# Redesigning a minibinder against a putative Planctomycetota dehydratase

The surface this binder covers is a patchwork of helices, strands and loops, with both nonpolar and charged side chains. It belongs to a putative beta-hydroxyacyl-[acyl-carrier-protein] dehydratase from Planctomycetota. Every structure and binding outcome here is computed, not measured.

Target sequence: MRWIWLDRILELEPRRRCVAVRAVTLGEDVMHDHFPASPPDARGVARPRPPLRRPLPCMPRTLIIEGMAQTAGILVGHADDFQQKVILAKIGRASFTDALAVPGTTLRHTATIDRLDDGGASTAGTVELLHPDGRGPEPLAEVELMFSHVDRNRQGLSFPEGNFVFTGQLYDLLVRSGVSVPPEQP

The starting binder has 66 residues, with a phenylalanine-rich loop ahead of two helices, and serves as the first lead: SFFFFFFFFFLLSDDEVLEILEEQEESLEDMIEKVDEDPDSPFTYDDLMAALRVVQKMIKEYRRRQ

Predicted starting complex, target first:
């Protein structure tokens, strides 16, 4: 299963800053959750989940933070050429304005490194809405994240041998965005 | 306010991803149960429910691979 929540990296300044964008579209599964549950089908299987309480579809705040986590995680991983696996350890702080990421807008994530060392990193993040009508960017969120390098963080997790930082999906995103990366590993 | 997001799925085996997804499902269910009691949370019921639906879809898909 692919899980890339970013469309393009607009800027990556090594060890300092990463800017990425993600379009919000009506055709996504998360937008369709605003519709009522369907009646059971011929097999007796229902869609039993209640509709969301919101009156209109928008990108949920949890998934906005996912986009920032991927933006900041790429920045942190890029700092050592993706030689170490990076895990989100903690959301330090997240605050949101009243703006809604409705279909037709674009999320712009800007992540900056506050601290980077052998054990992990912390990042400051801002998320803006880009409007299709040419209005200037609208503030949406501020997100502080803390990352750890994999070999120190998950009790009971098994880590594969070698570097698995470059999935085909991540590699394709970086290359399409013009980011210089090590050759794809087998 | 203390569940992991999906980012590290790019770095893990399918079994590790499934274990984490199951932990996240439990955490999200607990947060949803308590969301109306936490005025300081940045997340609404809708935000948490949307994440739970994504996690449950991913769990179902990873289990089919087994």
């Amino acid at each position: 299963m692919r899980w890339i929540w970013l469309d393009r990296i607009l800027e990556l300044e090594p060890r300092r800053r990463c800017v990425a964008v993600r379009a919000v579209t009506l055709g996504e599964d998360v937008m369709h959750d605003h519709f009522p549950a369907s009646p059971p089908d011929a097999r007796g299987v229902a869609r039993p989940r209640p509709p969301l309480r919101r009156p209109l579809p928008c990108m949920p705040r949890t998934l906005i933070i996912e986009g920032m986590a991927q933006t900041a995680g790429i920045l942190v991983g890029h700092a050592d050429d993706f030689q170490q696996k990076v895990i989100l350890a903690k959301i330090g702080r997240a605050s949101f304005t009243d703006a809604l990421a409705v279909p037709g807008t674009t999320l712009r994530h800007t992540a900056t490194i506050d601290r980077l060392d052998d054990g992990g990193a912390s990042t400051a993040g801002t998320v803006e809405l880009l409007h299709p009508d040419g209005r200037g960017p609208e503030p949406l969120a501020e997100v502080e994240l803390m990352f750890s390098h994999v070999d120190r963080n998950r009790q009971g997790l098994s880590f594969p041998e070698g570097n698995f930082v470059f999935t085909g999906q991540l590699y394709d995103l970086l290359v399409r965005s013009g980011v210089s990366v090590p050759p794809e590993q087998p | 306010s203390f569940f992991f997001f999906f980012f590290f799925f790019f770095l893990l085996s399918d079994d590790e991803v499934l274990e984490i997804l199951e932990e996240q499902e439990e955490s999200l269910e607990d947060m949803i149960e308590k969301v109306d009691e936490d005025p300081d949370s940045p997340f609404t019921y809708d935000d948490l429910m949307a994440a739970l639906r994504v996690v449950q879809k991913m769990i179902k898909e990873y289990r089919r691979r087994q």

## Design 1

Problem: Do F to M at position 2, F to Y at position 10 and D to T at position 47 make the binder less effective in the model?

Solution: Yes, it is predicted to be far less effective. In the opening loop, position 2 gives up a faint touch on target K90, while position 10 moves from target W3 and T167 to F82, Q84, V86, F166 and L170. In the second helix, T47 lacks the aspartate's salt bridge to target R54 and hydrogen bond to the R61 backbone. The pose shifts, and no replacement can be blamed alone.

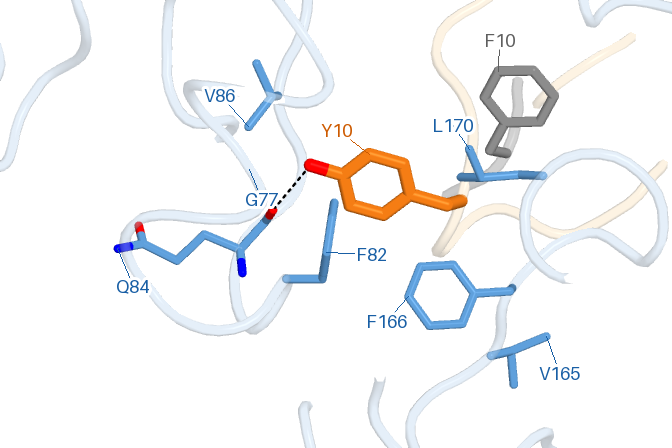
F to Y at position 10 near target F82, Q84, V86 and L170, with the old binder overlaid on the new pose (old side chain gray, new orange, target blue). The close-ups each come from a single predicted structure, whose polar contacts are dashed; the text goes by what most predictions agree on, which may be fewer bonds.

## Design 2

Problem: True or false: F to A at position 5, D to I at position 47 and Y to M at position 62 would boost predicted affinity.

Solution: False; predicted affinity falls sharply, and the model cannot place the binder reliably. The replacements remove a loop ring that rests on target L88 and the charge that pairs with target R54. Binder Y62, late in the second helix, has no stable contact to lose.

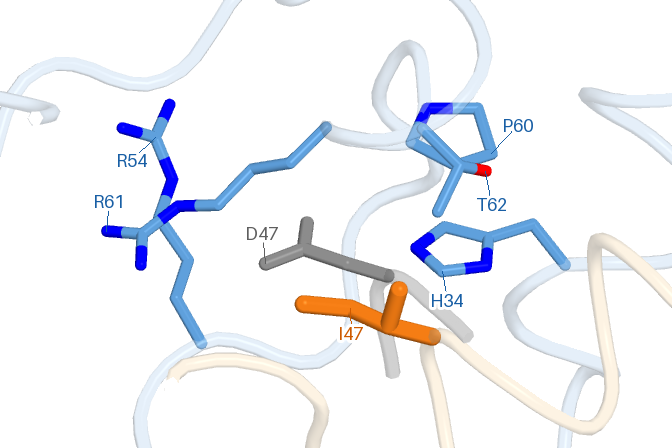
D to I at position 47, with target R54, P60, R61 and T62.

## Design 3

Problem: Do F to L at positions 5 and 6 and D to F at position 47 reduce modelled binding?

Solution: Yes, predicted binding drops greatly, again without a trustworthy pose. In the current lead, binder F5 lies against target L88 and binder F6 against target W3 and E66. Leucine keeps both loop positions nonpolar, but phenylalanine at 47 cannot form a salt bridge. Their separate effects remain unknown.

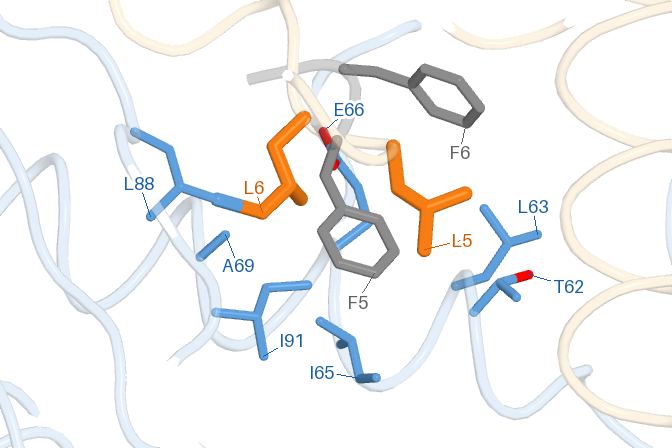
F to L at positions 5 and 6, with target T62, L63, E66 and L88.

## Design 4

Problem: Does D to S at position 47 help or harm predicted binding?

Solution: It harms predicted binding. Serine keeps the backbone hydrogen bond to target T62 and lies against P60 and R61, but loses the R54 salt bridge and the hydrogen bond to the R61 backbone. This lone replacement suggests that the carboxylate matters, consistent with the earlier losses of D47.

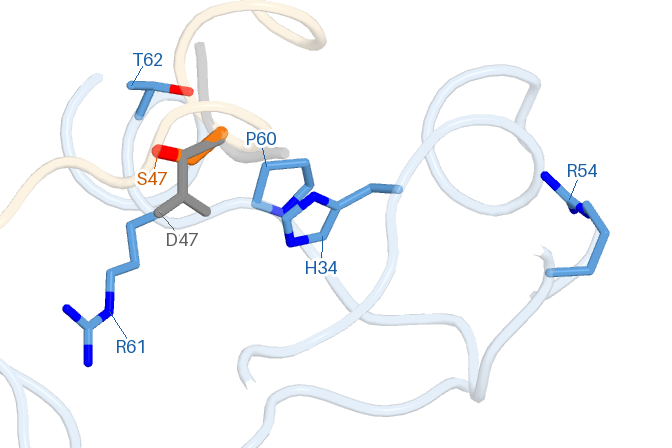
D to S at position 47, with target R54, P60, R61 and T62.

## Design 5

Problem: Does P to I at position 42 improve or worsen modelled binding?

Solution: It improves predicted binding, and this design becomes the current lead. In the loop between the helices, both residues touch target A94 and F96 and hydrogen-bond through their backbone to R61. The pose shifts and binder T44 reaches target L52. Isoleucine may fit this nonpolar patch better or free the backbone, though its unchanged partners leave the cause open.

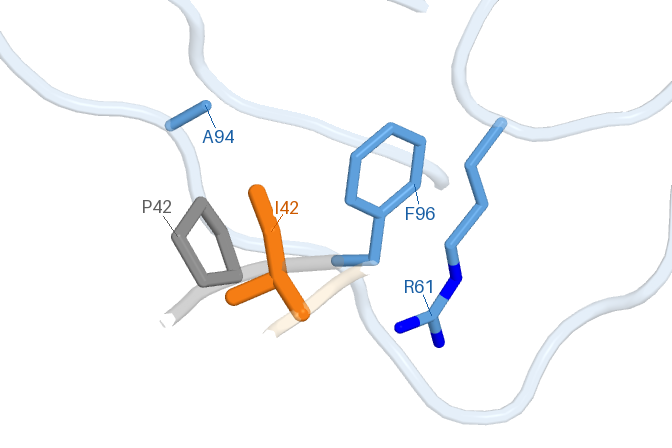
P to I at position 42, with target R61, A94 and F96.

## Design 6

Problem: With F to R at position 2, is the binder predicted to be stronger or weaker than the current lead?

Solution: Neither; it is predicted to be about on par. Both side chains only graze target K90, so this loop position probably contributes little. The lead is unchanged.

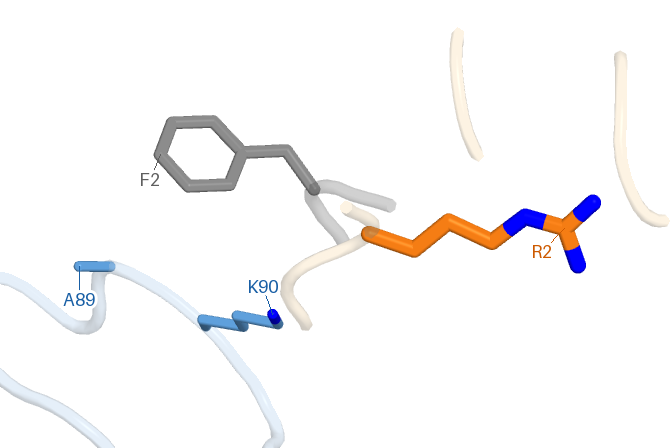
F to R at position 2, with target A89 and K90.

## Design 7

Problem: Do F to E at position 2, L to G at position 11 and E to L at position 29 make the binder less effective in the model?

Solution: No, it is predicted to be more effective, and all three replacements enter the current lead. Binder L11 contacts target K85, F164 and V165, whereas G11 pairs backbone to backbone with V165. Glycine's flexibility may let the loop settle differently. Binder E2 brushes target I91 instead of K90, and position 29, in the first helix, stays out of steady contact. The gain belongs to the combination.

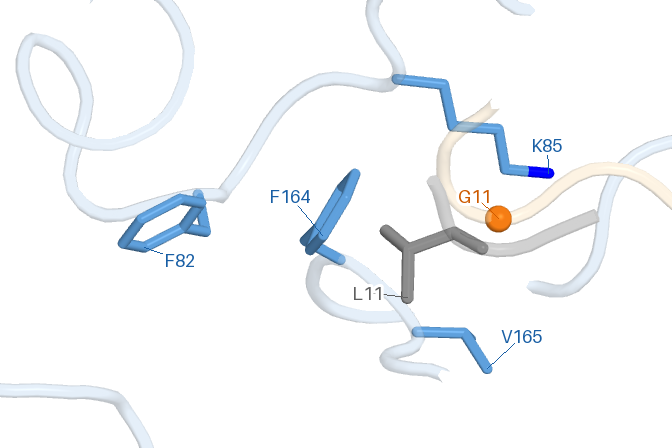
L to G at position 11, with target K85, F164 and V165.

## Design 8

Problem: True or false: E to K at position 16, A to P at position 51 and Y to F at position 62 would boost predicted affinity.

Solution: False; predicted affinity goes far down. Position 16, in the first helix, loses target F159, and position 62 stays unengaged. Binder P51 still touches target T62, but proline may distort the second helix. As the pose shifts, the opening loop loses its backbone bonds to target V86 and V165.

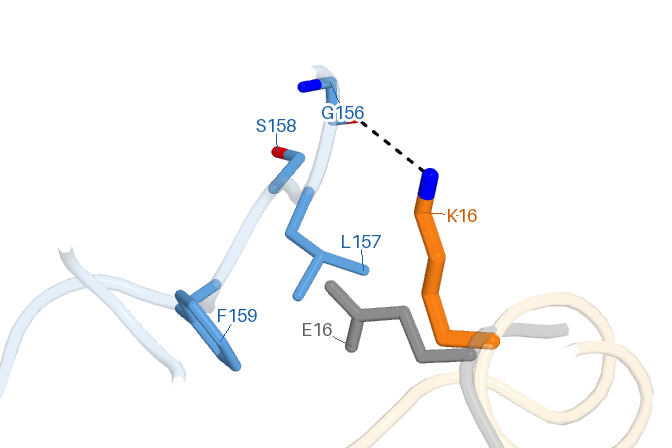
E to K at position 16, with target L157, S158 and F159.

## Design 9

Problem: Do I to R at position 20, E to K at position 23 and K to A at position 57 reduce modelled binding?

Solution: No, predicted binding holds, and the lead stands. In the first helix, R20 gains target I87 while position 23 remains free. In the second, A57 trades a salt bridge with target D29 for contact with M1, and binder R53 loses its bridge to target D33. These charge pairs seem dispensable, unless the new packing compensates.

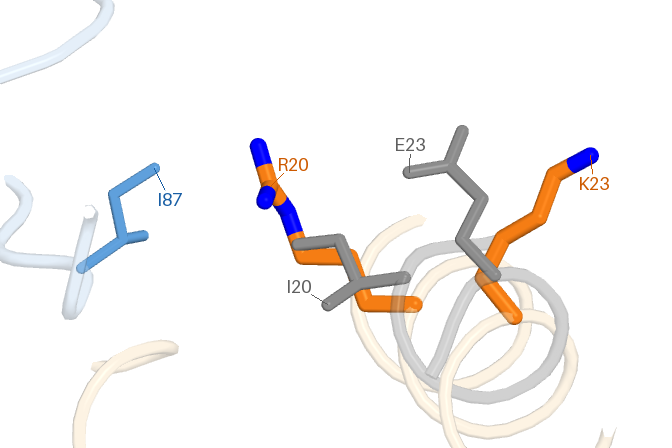
I to R at position 20 and E to K at position 23, with target I87.

## Design 10

Problem: Does Y to W at position 62 help or harm predicted binding?

Solution: Neither, really, in the model. The larger ring just reaches target M1, where tyrosine has no steady partner. Binder F8 gains target I74 and L170, perhaps offsetting lost backbone bonds to target V86 and V165.

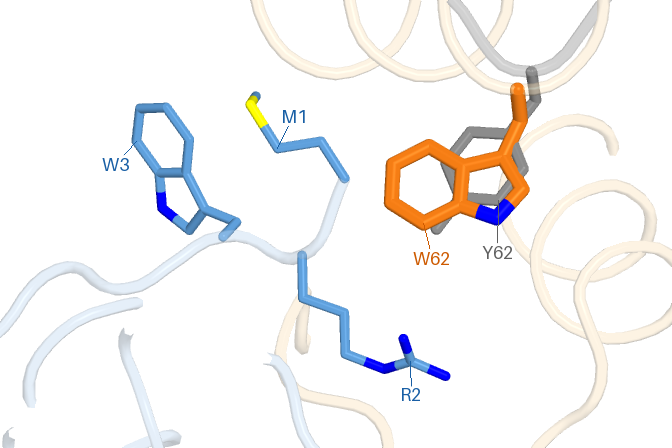
Y to W at position 62, with target M1, R2 and W3.

## Design 11

Problem: Does Y to M at position 62 improve or worsen modelled binding?

Solution: Neither; the prediction looks neutral. Flexible methionine finds target W3 and F164, but binder F10 loses target F164 and binder G11 loses its backbone bond. The contacts appear rearranged without net benefit.

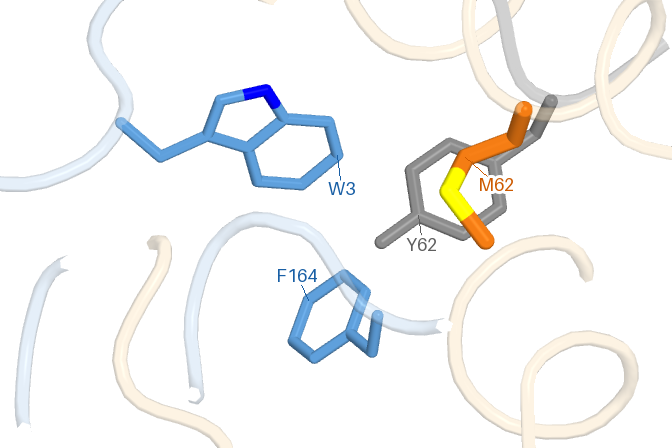
Y to M at position 62, with target W3 and F164.

## Design 12

Problem: With F to D at position 5, F to Q at position 7 and D to A at position 47, is the binder predicted to be stronger or weaker?

Solution: It is predicted to be much weaker, with no dependable pose. In the current lead, binder F5 has no steady partner and binder F7 contacts target E66. Alanine at 47 cannot pair with target R54, making it a likely contributor given design 4.

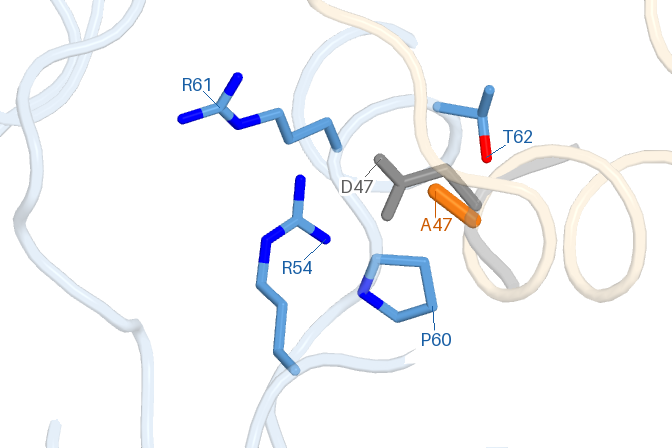
D to A at position 47, overlaid on the earlier design's pose, with target R54, P60, R61 and T62.

## Design 13

Problem: Does E to D at position 19 make the binder less effective in the model?

Solution: No; it is predicted to be about equally effective. Shortening this first-helix side chain preserves its charge and gives up only a glancing contact with target L157.

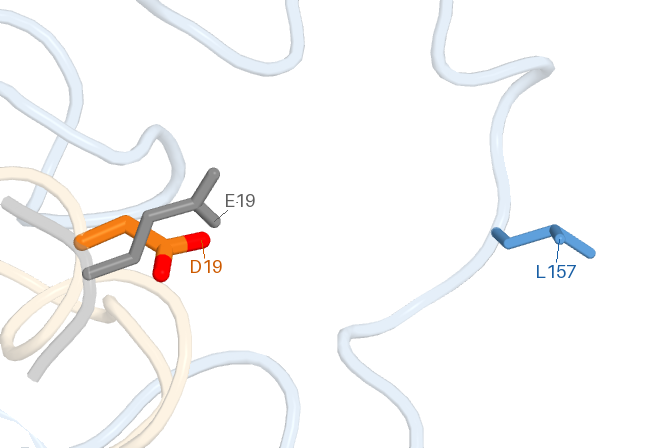
E to D at position 19, with target L157.

## Design 14

Problem: True or false: F to Q at position 7, F to M at position 10 and A to D at position 51 would boost predicted affinity.

Solution: False; predicted affinity goes down. Binder Q7 adds a hydrogen bond to target E66, and binder M10 keeps most of phenylalanine's contacts, including target I74, V86 and L170. Binder D51 stays against target T62 but brings negative charge close to target E66. Repulsion is a plausible, untested cause.

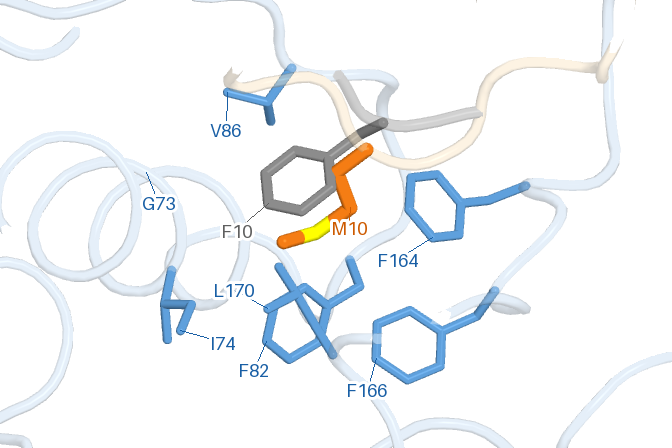
F to M at position 10, with target I74, F82, V86, F164 and L170.

## Design 15

Problem: Does F to M at position 7 reduce modelled binding?

Solution: No, predicted binding holds. Methionine keeps both the packing and the backbone hydrogen bond with target E66, so a ring seems unnecessary here.

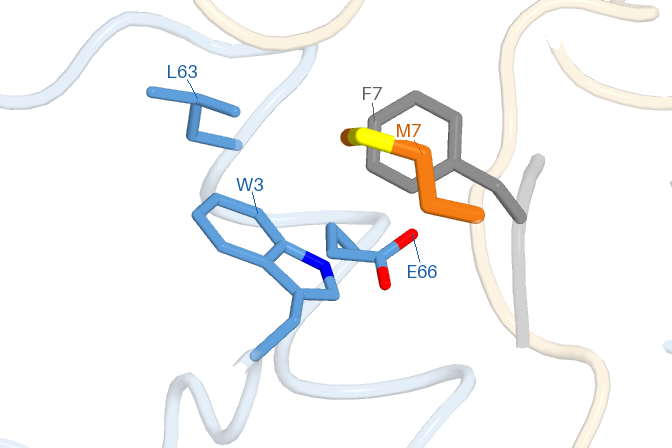
F to M at position 7, with target W3, L63 and E66.

## Design 16

Problem: Do D to L at position 36, D to W at position 46 and V to D at position 54 help or harm predicted binding?

Solution: They harm predicted binding. Binder L36, in the first helix, and W46, in the second, turn faint contacts into packing against target R49 and P50, and against L52, respectively. Binder D54, however, only skims target M1 and L63, whereas valine sits against L63. Charge at this nonpolar spot may be the cost, though it is not tested alone.

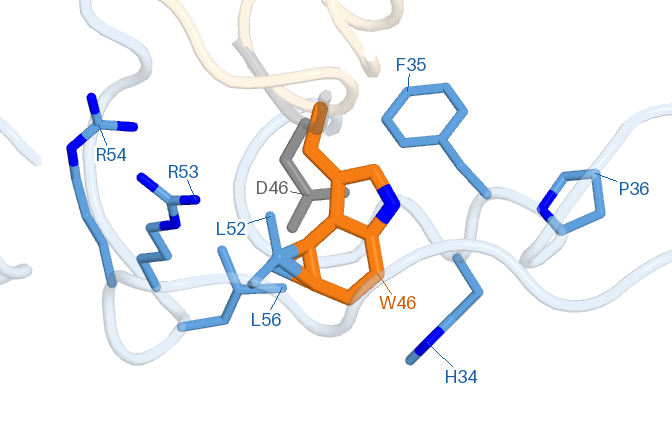
D to W at position 46, with target H34, L52, R53 and R54.

## Design 17

Problem: Do F to Y at position 3, F to H at position 7 and Y to L at position 62 improve or worsen modelled binding?

Solution: Neither; the prediction looks neutral. Binder H7 adds a hydrogen bond to target E66, loop position 3 loses a faint touch on target K90, and binder L62 grazes target V165. Gains and losses elsewhere, including around target F164, may cancel.

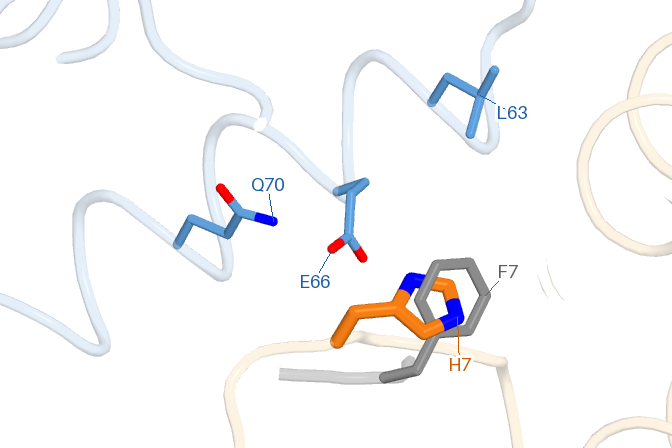
F to H at position 7, with target L63, E66 and Q70.

## What this target wants from a binder

Design 7 is the best overall, with a confident modelled interface and far better predicted binding than the start. It carries F to E at position 2, L to G at 11, E to L at 29 and P to I at 42.

Final sequence: SEFFFFFFFFGLSDDEVLEILEEQEESLLDMIEKVDEDPDSIFTYDDLMAALRVVQKMIKEYRRRQ

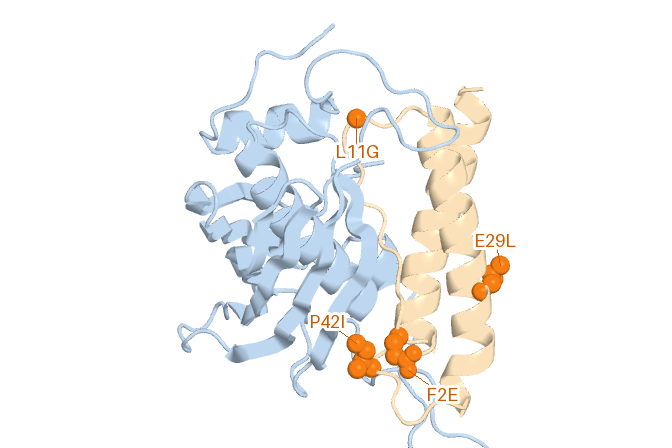
The final complex, with the target pale blue, the binder pale orange and side chains that differ from the start as orange spheres.

The predictions most clearly favor aspartate at binder position 47, facing target R54 and the R61 backbone; every design lacking it fares worse. They also favor isoleucine over proline at binder 42, against target A94 and F96.

The best model places binder F6 and F43 around target T62 and I65, binder F8 on target Q70 and G73, and binder F10 among target I74, V86, F164 and L170. This suggests keeping large nonpolar side chains at those positions. Glycine at binder 11 is favored only as part of a combination, while binder positions 2, 7, 19 and 62 tolerate some variety.

In the second helix, the predictions lean toward small nonpolar residues at binder 51 and 54, against target T62 and L63. Avoid proline or aspartate at 51 and aspartate at 54, bearing in mind that each is tested only alongside other replacements.